Scientist: The binder covers a stretch of β-sheet where exposed isoleucines and a tyrosine lie beside threonines and a glutamate. The target is single-stranded DNA-binding protein from Trichomonascaceae, and the binder is a helical minibinder of 94 residues.

The target sequence is: MLKTFARSFSSTSKRADLAKFTAIGRIGSDIEISTSKNNVQYVRYPLAVQTTKSETSWFNITVFDERAIDFMSQYLNRGSTVYVEADASMSNYTSTAGENRHSLQLVQSTISPIIYRNKREDVEGEANAEA

The starting design is: SPLAFPPLAAVNDGPGGHLMYLFARDYLQLDDPAERRRVLEVLDQVIERKRREMSPAEFRRFRRQMQAAYDIFRRAYGDRAMAGFRPVMRRANQ

This is the structural model for those sequences.
């Protein structure tokens, strides 16, 4: 029985809670389309975000929107600079070793390309070396 | 020497400040005028999308946050370095 609050207020609510991720970063891999067990197409890509001169954070971004997948697979390459918005959540699971784990899940809602990169440039092996 | 950016906490008093921080930081690291122009174009597009998505009151708050962050960057880097942002800020106020 709930003891702290009388009740949650959710009926006819104008807003849900919000957890948003926003960043400018560089795409860290080639864009490849994957298929889930439920036959859903998606892209998962690493985004390199430089937070200080010497620190880079890596975020895994998942894309389900079909139009975004088509655009990214055709036009965005490793090393491209993008502005990304994503819905953020924490996923809890048990690892193969039996440990409880928590994983940040980032589902892309928007992508805006800033700087494009060509597939054939020498950067494909070094795209994330000094980002 | 490395660019010294204002601390994130000094400019990030909400979503508008964070947006300005991201774009100003990226802009100031670029040398190519065409890439700088593209950064500002994308910023303008993002702001216009926020105007459409937010209520008028939410967008006014968002805009004030952007302005405060812009002023901090202008103070740190000078009017000349930040001049490209003036048209973007003007359009946001319309």
């Amino acid at each position: 029985m709930l003891k702290t609050f009388a009740r949650s207020f959710s009926s006819t609510s104008k807003r849900a809670d919000l957890a948003k991720f926003t960043a400018i970063g560089r795409i860290g891999s080639d864009i490849e389309i994957s298929t889930s067990k439920n036959n859903v197409q998606y892209v998962r890509y690493p985004l390199a975000v430089q937070t200080t001169k010497s620190e880079t954070s890596w975020f895994n971004i998942t894309v389900f929107d079909e139009r975004a997948i088509d655009f990214m697979s055709q036009y965005l390459n490793r090393g491209s600079t993008v502005y990304v918005e994503a819905d953020a959540s924490m996923s809890n699971y048990t690892s193969t070793a039996g440990e409880n784990r928590h994983s940040l899940q980032l589902v892309q809602s928007t992508i805006s390309p800033i700087i494009y990169r060509n597939k054939r440039e020498d950067v494909e092996g070094e795209a994330n070396a000094e980002a | 020497s490395p660019l010294a950016f204002p601390p994130l906490a000094a400019v990030n008093d909400g979503p508008g400040g964070h947006l300005m921080y991201l774009f100003a930081r990226d802009y100031l690291q670029l040398d190519d005028p065409a890439e700088r122009r593209r950064v500002l174009e994308v910023l303008d597009q993002v702001i216009e999308r926020k105007r459409r998505e937010m209520s008028p009151a939410e967008f006014r708050r968002f805009r004030r946050q952007m302005q405060a962050a812009y002023d901090i960057f202008r103070r740190a880097y000078g009017d000349r370095a930040m001049a490209g942002f003036r048209p973007v800020m003007r359009r946001a106020n319309q």

How do they fit together?

Colleague: The binder's first helix lies across target Thr22, Ile24 and Tyr83, and its second reaches target Glu85, Ile114 and Ile115. Every structure and change in binding here is computed, not measured.

Scientist: Binder Leu22, in the first helix, rests against target Thr22, Ala23 and Ile24. What does L22F do?

Colleague: Predicted binding is much weaker, and the model cannot place the binder reliably. The ring is probably too bulky to fit between helix and sheet.

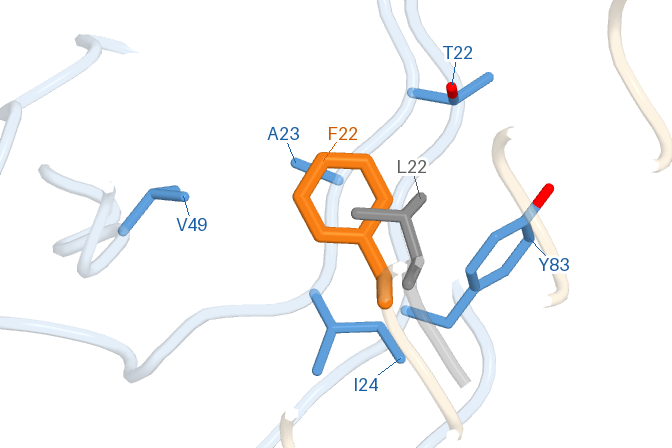
L22F is shown with the old side chain gray, the new one orange, and target residues, including Thr22, Ala23 and Ile24, blue. Here and below, any dashes link polar atoms that lie close in one sampled model; the discussion ignores those that don't recur across predictions.

Scientist: And P2K/K50A? Binder Pro2, in a loop, grazes target Lys53, while Lys50, in the second helix, forms a salt bridge with target Glu85.

Colleague: This mutant is a far poorer predicted binder, with no dependable pose. Alanine cannot keep the salt bridge, a plausible cause, though P2K may contribute.

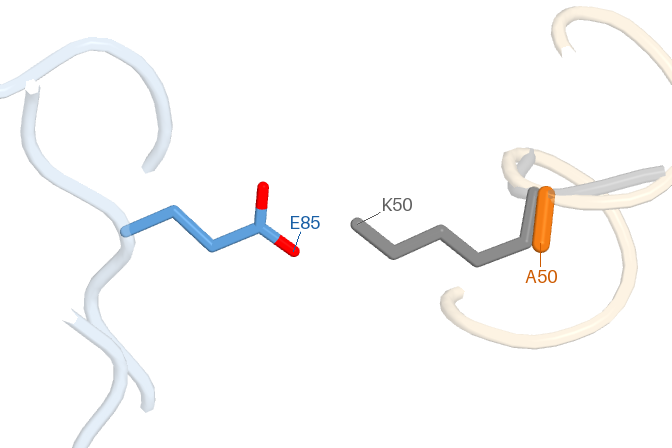
K50A is laid onto the earlier pose beside target Glu85.

Scientist: E35D/K50R changes that lysine again, along with binder Glu35, which touches target Ile115 from the second helix.

Colleague: Predicted binding is about the same, so the starting design stays. Asp35 still touches Ile115, and Arg50 keeps the bridge and hydrogen-bonds to target Tyr83, while binder Arg49 leaves target Thr110. Conserving both charges may be what preserves the fit.

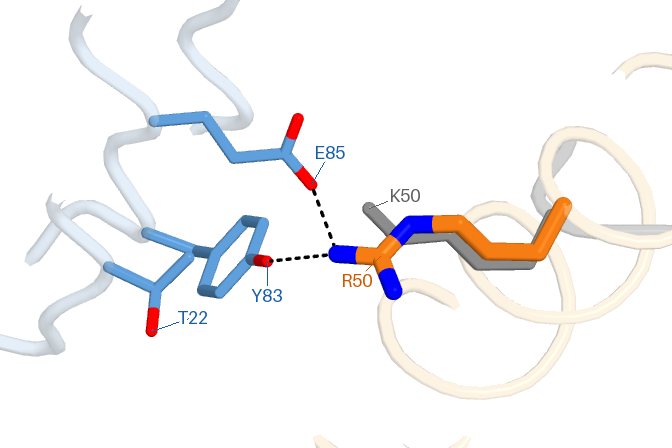
K50R appears with target Thr22, Tyr83 and Glu85.

Scientist: What about F23L/K50N/E58W? Binder Phe23, in the first helix, lies on target Ile24 and Tyr83, Lys50 pairs with Glu85, and Glu58, in the third helix, has no lasting target contact.

Colleague: The modelled interaction gets much weaker, and no clear arrangement emerges. Losing the aromatic ring, the positive charge or both could explain it.

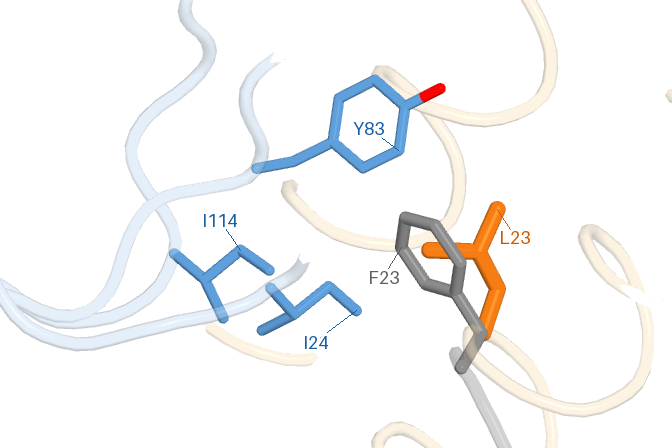
F23L is shown near target Ile24, Tyr83 and Ile114.

Scientist: L22Y/E35Q/R49H replaces the leucine over target Ala23, the glutamate on Ile115, and second-helix Arg49, which bridges to target Glu85 and touches Thr110.

Colleague: It is far less likely to bind, by the model, and its placement is uncertain. Tyrosine may crowd the sheet as phenylalanine seems to, and mostly neutral histidine is a poor salt-bridge partner.

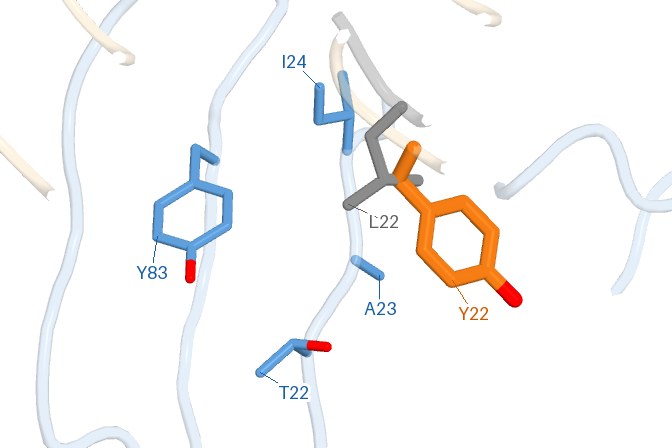
L22Y is drawn with target Thr22, Ala23, Ile24 and Tyr83.

Scientist: How does F23Y/V42I/E58Y fare? Binder Phe23 covers Ile24 and Tyr83, Val42 meets target Ile114 from the second helix, and Glu58 has no steady partner.

Colleague: Predicted binding falls sharply, leaving no trustworthy pose. An extra hydroxyl or methyl group might overfill a snug hydrophobic interface, but neither is tested alone.

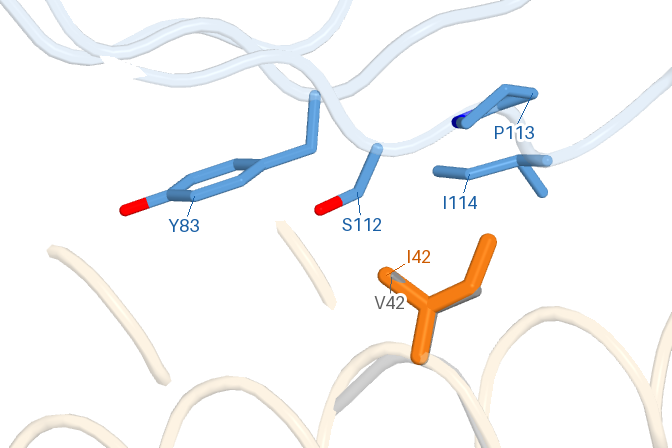
V42I is overlaid on the earlier pose near target Tyr83 and Ile114.

Scientist: L22I/E35D returns to the leucine on target Thr22, Ala23 and Ile24, and the glutamate on Ile115.

Colleague: Predicted binding is stronger, making this the best design so far. Binder Ile22 keeps those contacts and adds target Tyr83, Asp35 stays on Ile115, and binder His18 gains a hydrogen bond to the backbone of target Thr22. Adjusted packing may help, though neither substitution is isolated.

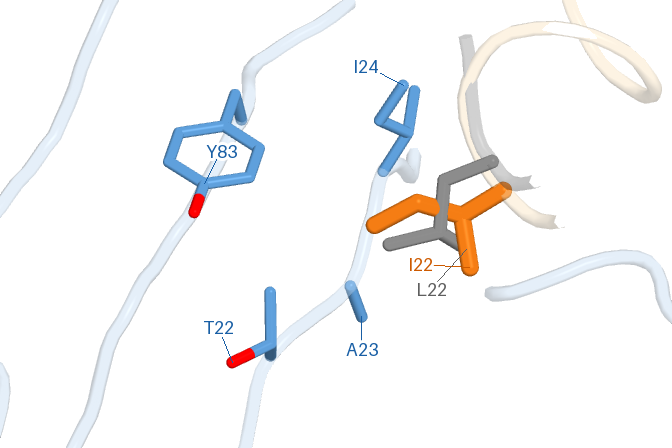
L22I appears against target Thr22, Ala23, Ile24 and Tyr83.

Scientist: With both carried forward, what does I22V/K50D do to that isoleucine's packing and the lysine's bridge to Glu85?

Colleague: The pair is predicted to diminish binding greatly. The binder shifts, making new second-helix contacts, but Val22 reaches only target Ala23 and Ile24, and Asp50 holds nothing steadily. Valine may be too small, and Glu85 probably repels aspartate.

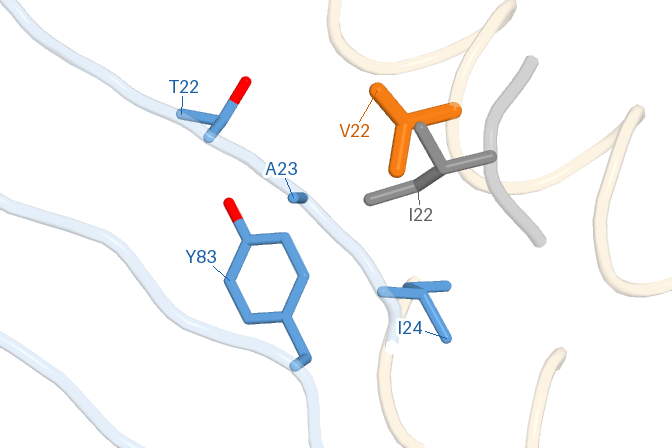
I22V is shown with target Thr22, Ala23, Ile24 and Tyr83.

Scientist: Consider F23A/L30R/V39D. Binder Phe23 sits on Ile24 and Tyr83, its loop residue Leu30 brushes target Ile115, and second-helix Val39 just reaches Ile114.

Colleague: The result is a much poorer predicted binder that the model cannot dock with confidence. All three substitutions remove hydrophobic character near a hydrophobic patch, so any could be responsible.

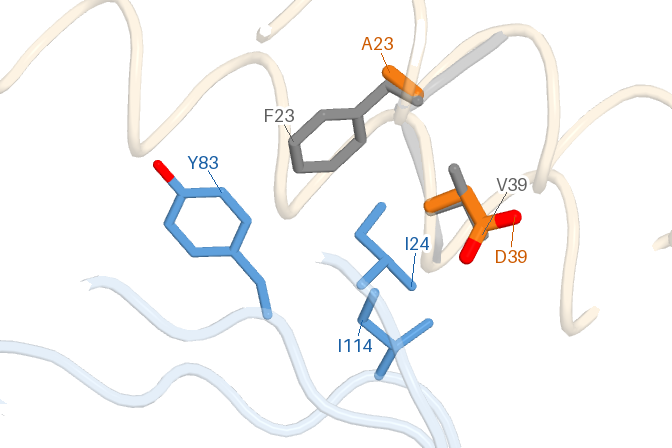
F23A and V39D are laid onto the earlier pose by target Ile24, Tyr83 and Ile114.

Scientist: And L19D/D35M? Binder Leu19, in the first helix, leans on target Tyr83, and Asp35 on Ile115.

Colleague: Predicted binding is far weaker, with no settled pose. Burying a carboxylate against the tyrosine ring is probably costly, although the methionine's share is unknown.

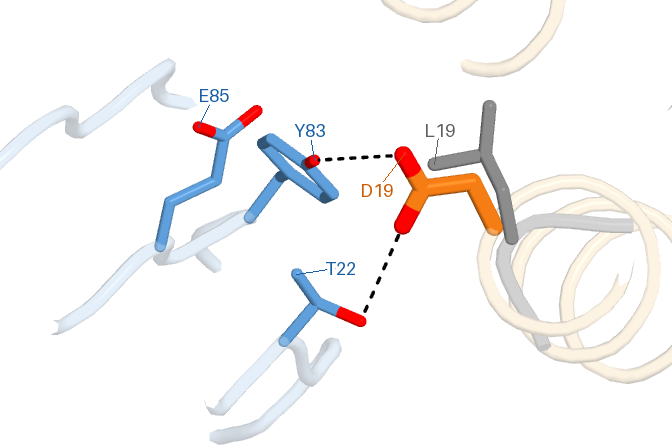
L19D is drawn beside target Thr22, Tyr83 and Glu85.

Scientist: In Y21R/R38D/E58M, binder Tyr21 and Glu58 lack steady target contacts, while second-helix Arg38 hydrogen-bonds to the backbone of target Pro113 and lies along Ile114.

Colleague: The modelled interaction gets far weaker. Asp38 only skims Ile114, though binder Val39 now rests there, and the other two positions stay unengaged. Aspartate lacks arginine's reach and hydrogen-bond donors, which may explain the loss.

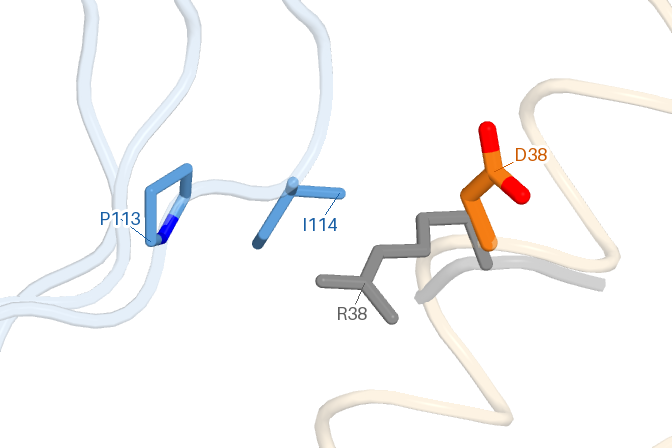
R38D appears with target Pro113 and Ile114.

Scientist: S1G/Y21I changes the binder's terminal Ser1 and first-helix Tyr21, neither in steady contact with the target. What happens?

Colleague: This mutant is much less likely to bind, by the model. Neither new residue engages the target, and binder Phe5 gains contact with target Thr52 and Lys53. The contacts do not explain the result.

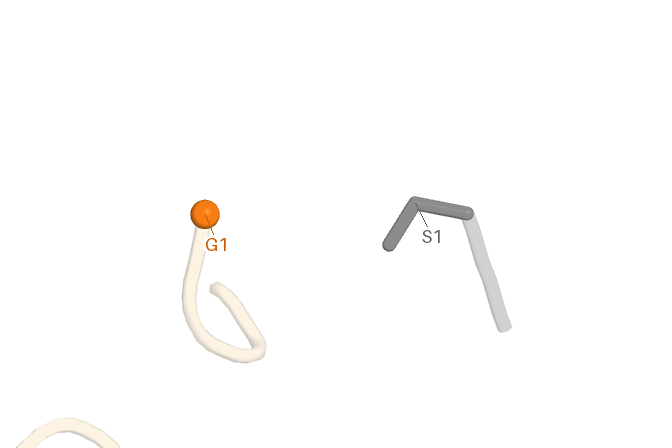
S1G is shown with the old binder laid onto the new pose and no target residue near enough to draw.

Scientist: What about D26L? Binder Asp26, in the first helix, touches target Ile24 and forms a salt bridge with target Arg26.

Colleague: It is predicted to boost binding and joins the best design so far. Leu26 contacts target Ile24 and Ile114, and binder Leu30 settles onto Ile115. Hydrophobic packing apparently outweighs the lost bridge, as well as target Thr22 losing its backbone bond to His18 and its contact with binder Ile22.

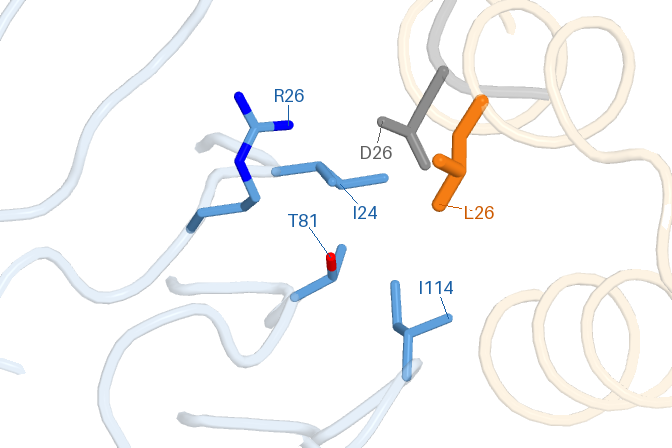
D26L is drawn among target Ile24, Arg26, Thr81 and Ile114.

Scientist: Then comes H18R/I22L/I72A. Binder His18, in the first helix, now rests on target Thr22, binder Ile22 meets Ala23, Ile24 and Tyr83, and third-helix Ile72 has no stable target contact.

Colleague: This is a better predicted binder, so all three carry forward. Arg18 hydrogen-bonds to both backbone and side chain of target Thr22, and Leu22 adds that threonine to the isoleucine's contacts. Binder Phe5 lies against target Gln50, Thr52 and Lys53, while Ala72 stays unengaged. Arginine's reach and donors plausibly help, but the credit cannot be divided.

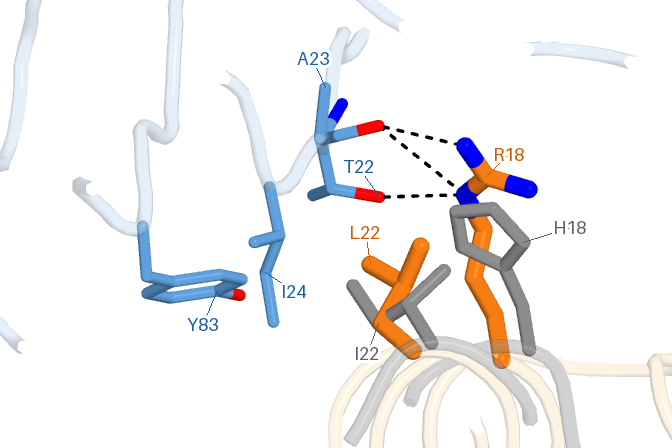
I22L and H18R appear with target Thr22, Ala23, Ile24 and Tyr83.

Scientist: P6L/R18F/K50H replaces that arginine on Thr22, the lysine paired with Glu85, and binder Pro6, a loop residue without a steady partner.

Colleague: Predicted binding is weaker. Phe18 touches Thr22 without hydrogen bonds, His50 hardly reaches Tyr83 and Glu85, and Leu6 stays free. Binder Leu22 also loses Tyr83, while target Ile114 loses Phe23's packing and a backbone bond from Arg38. The missing polar anchors probably loosen the fit.

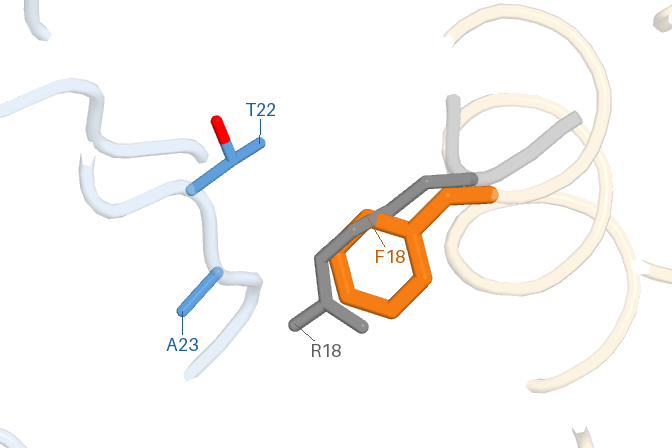
R18F is shown beside target Thr22 and Ala23.

Scientist: What does L22D do alone, given that the leucine spans target Thr22, Ala23, Ile24 and Tyr83?

Colleague: The modelled interaction gets weaker. Asp22 retains only Ile24, and binder Phe5 loses its contacts. A short, charged side chain seems to cover this patch poorly.

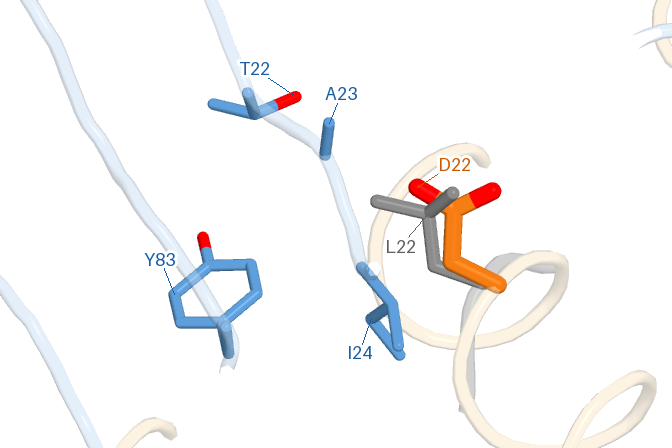
L22D is drawn against target Thr22, Ala23, Ile24 and Tyr83.

Scientist: And D35W/V42L, where binder Asp35 touches target Ile115 and Val42 touches Ile114?

Colleague: It is predicted to diminish binding severely, and no reliable pose remains. Both side chains grow, which may push the second helix off the sheet.

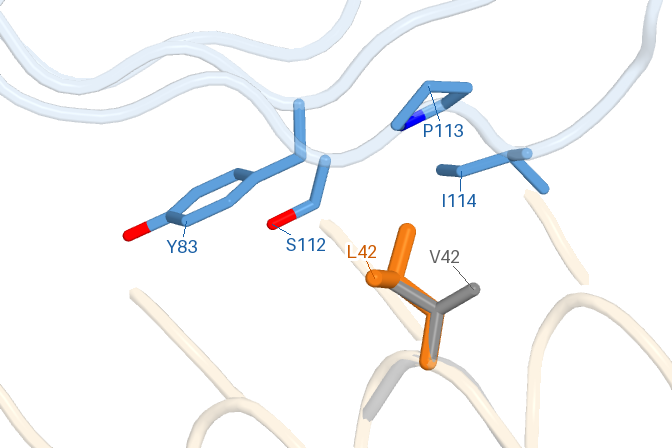
V42L is overlaid on the earlier pose near target Tyr83, Ser112, Pro113 and Ile114.

Scientist: L22I/F23L/D35S changes the leucine spanning Thr22, Ala23, Ile24 and Tyr83, the phenylalanine on Ile24, Tyr83 and Ile114, and the aspartate on Ile115.

Colleague: Predicted binding is much weaker. Binder Ile22 and Leu23 hold only target Ile24, Ser35 scarcely meets Ile115, and Phe5 lets go. Since Ile22 is tolerated earlier, losing the ring is a likelier cause, though D35S may matter too.

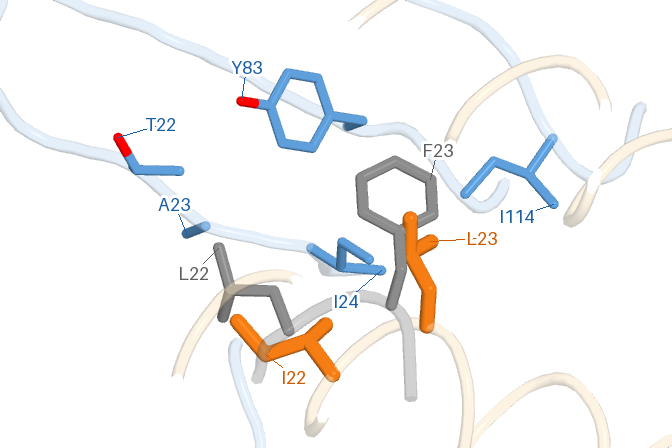
L22I and F23L appear with target Thr22, Ala23, Ile24, Tyr83 and Ile114.

Scientist: Which design comes out best overall?

Colleague: The one carrying H18R/D26L/E35D/I72A, with leucine restored at binder position 22. Its predicted binding is far stronger than the starting design's, and its interface is modelled with confidence.

Its sequence is: SPLAFPPLAAVNDGPGGRLMYLFARLYLQLDDPADRRRVLEVLDQVIERKRREMSPAEFRRFRRQMQAAYDAFRRAYGDRAMAGFRPVMRRANQ

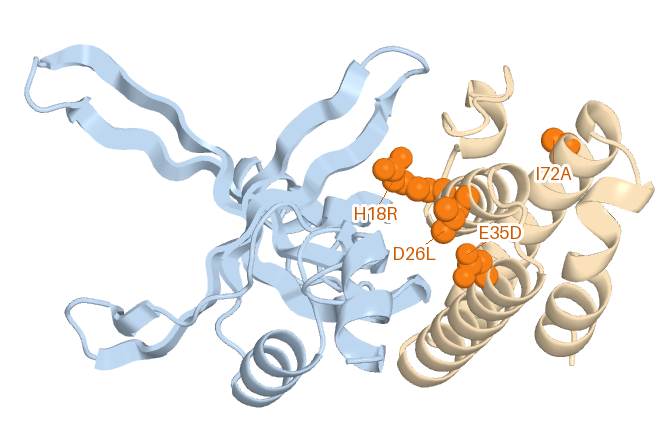
The whole complex shows the target pale blue, the binder pale orange, and side chains that differ from the start as orange spheres.

Scientist: So what does this target want from a binder?

Colleague: The predictions favor a closely fitted hydrophobic face over target Ile24, Tyr83, Ile114 and Ile115. On the binder, that means leucine or isoleucine at 22, phenylalanine at 23, leucines at 19, 26 and 30, and valines at 42 and 46. Around it they favor positively charged polar anchors: binder Arg18 on target Thr22, Arg25 and Arg38 on the backbones of target Gln50 and Ile114, and binder Arg49 and Lys50 on target Glu85, with arginine also tolerated at 50.

Only binder positions 22 and 26 are tested singly, so the other preferences rest on combined substitutions or contacts alone. Within that limit, the predictions argue against an aromatic ring at 22, replacing Phe23, enlarging Val42, putting acidic residues in the hydrophobic face, and removing the positive charges that face Glu85.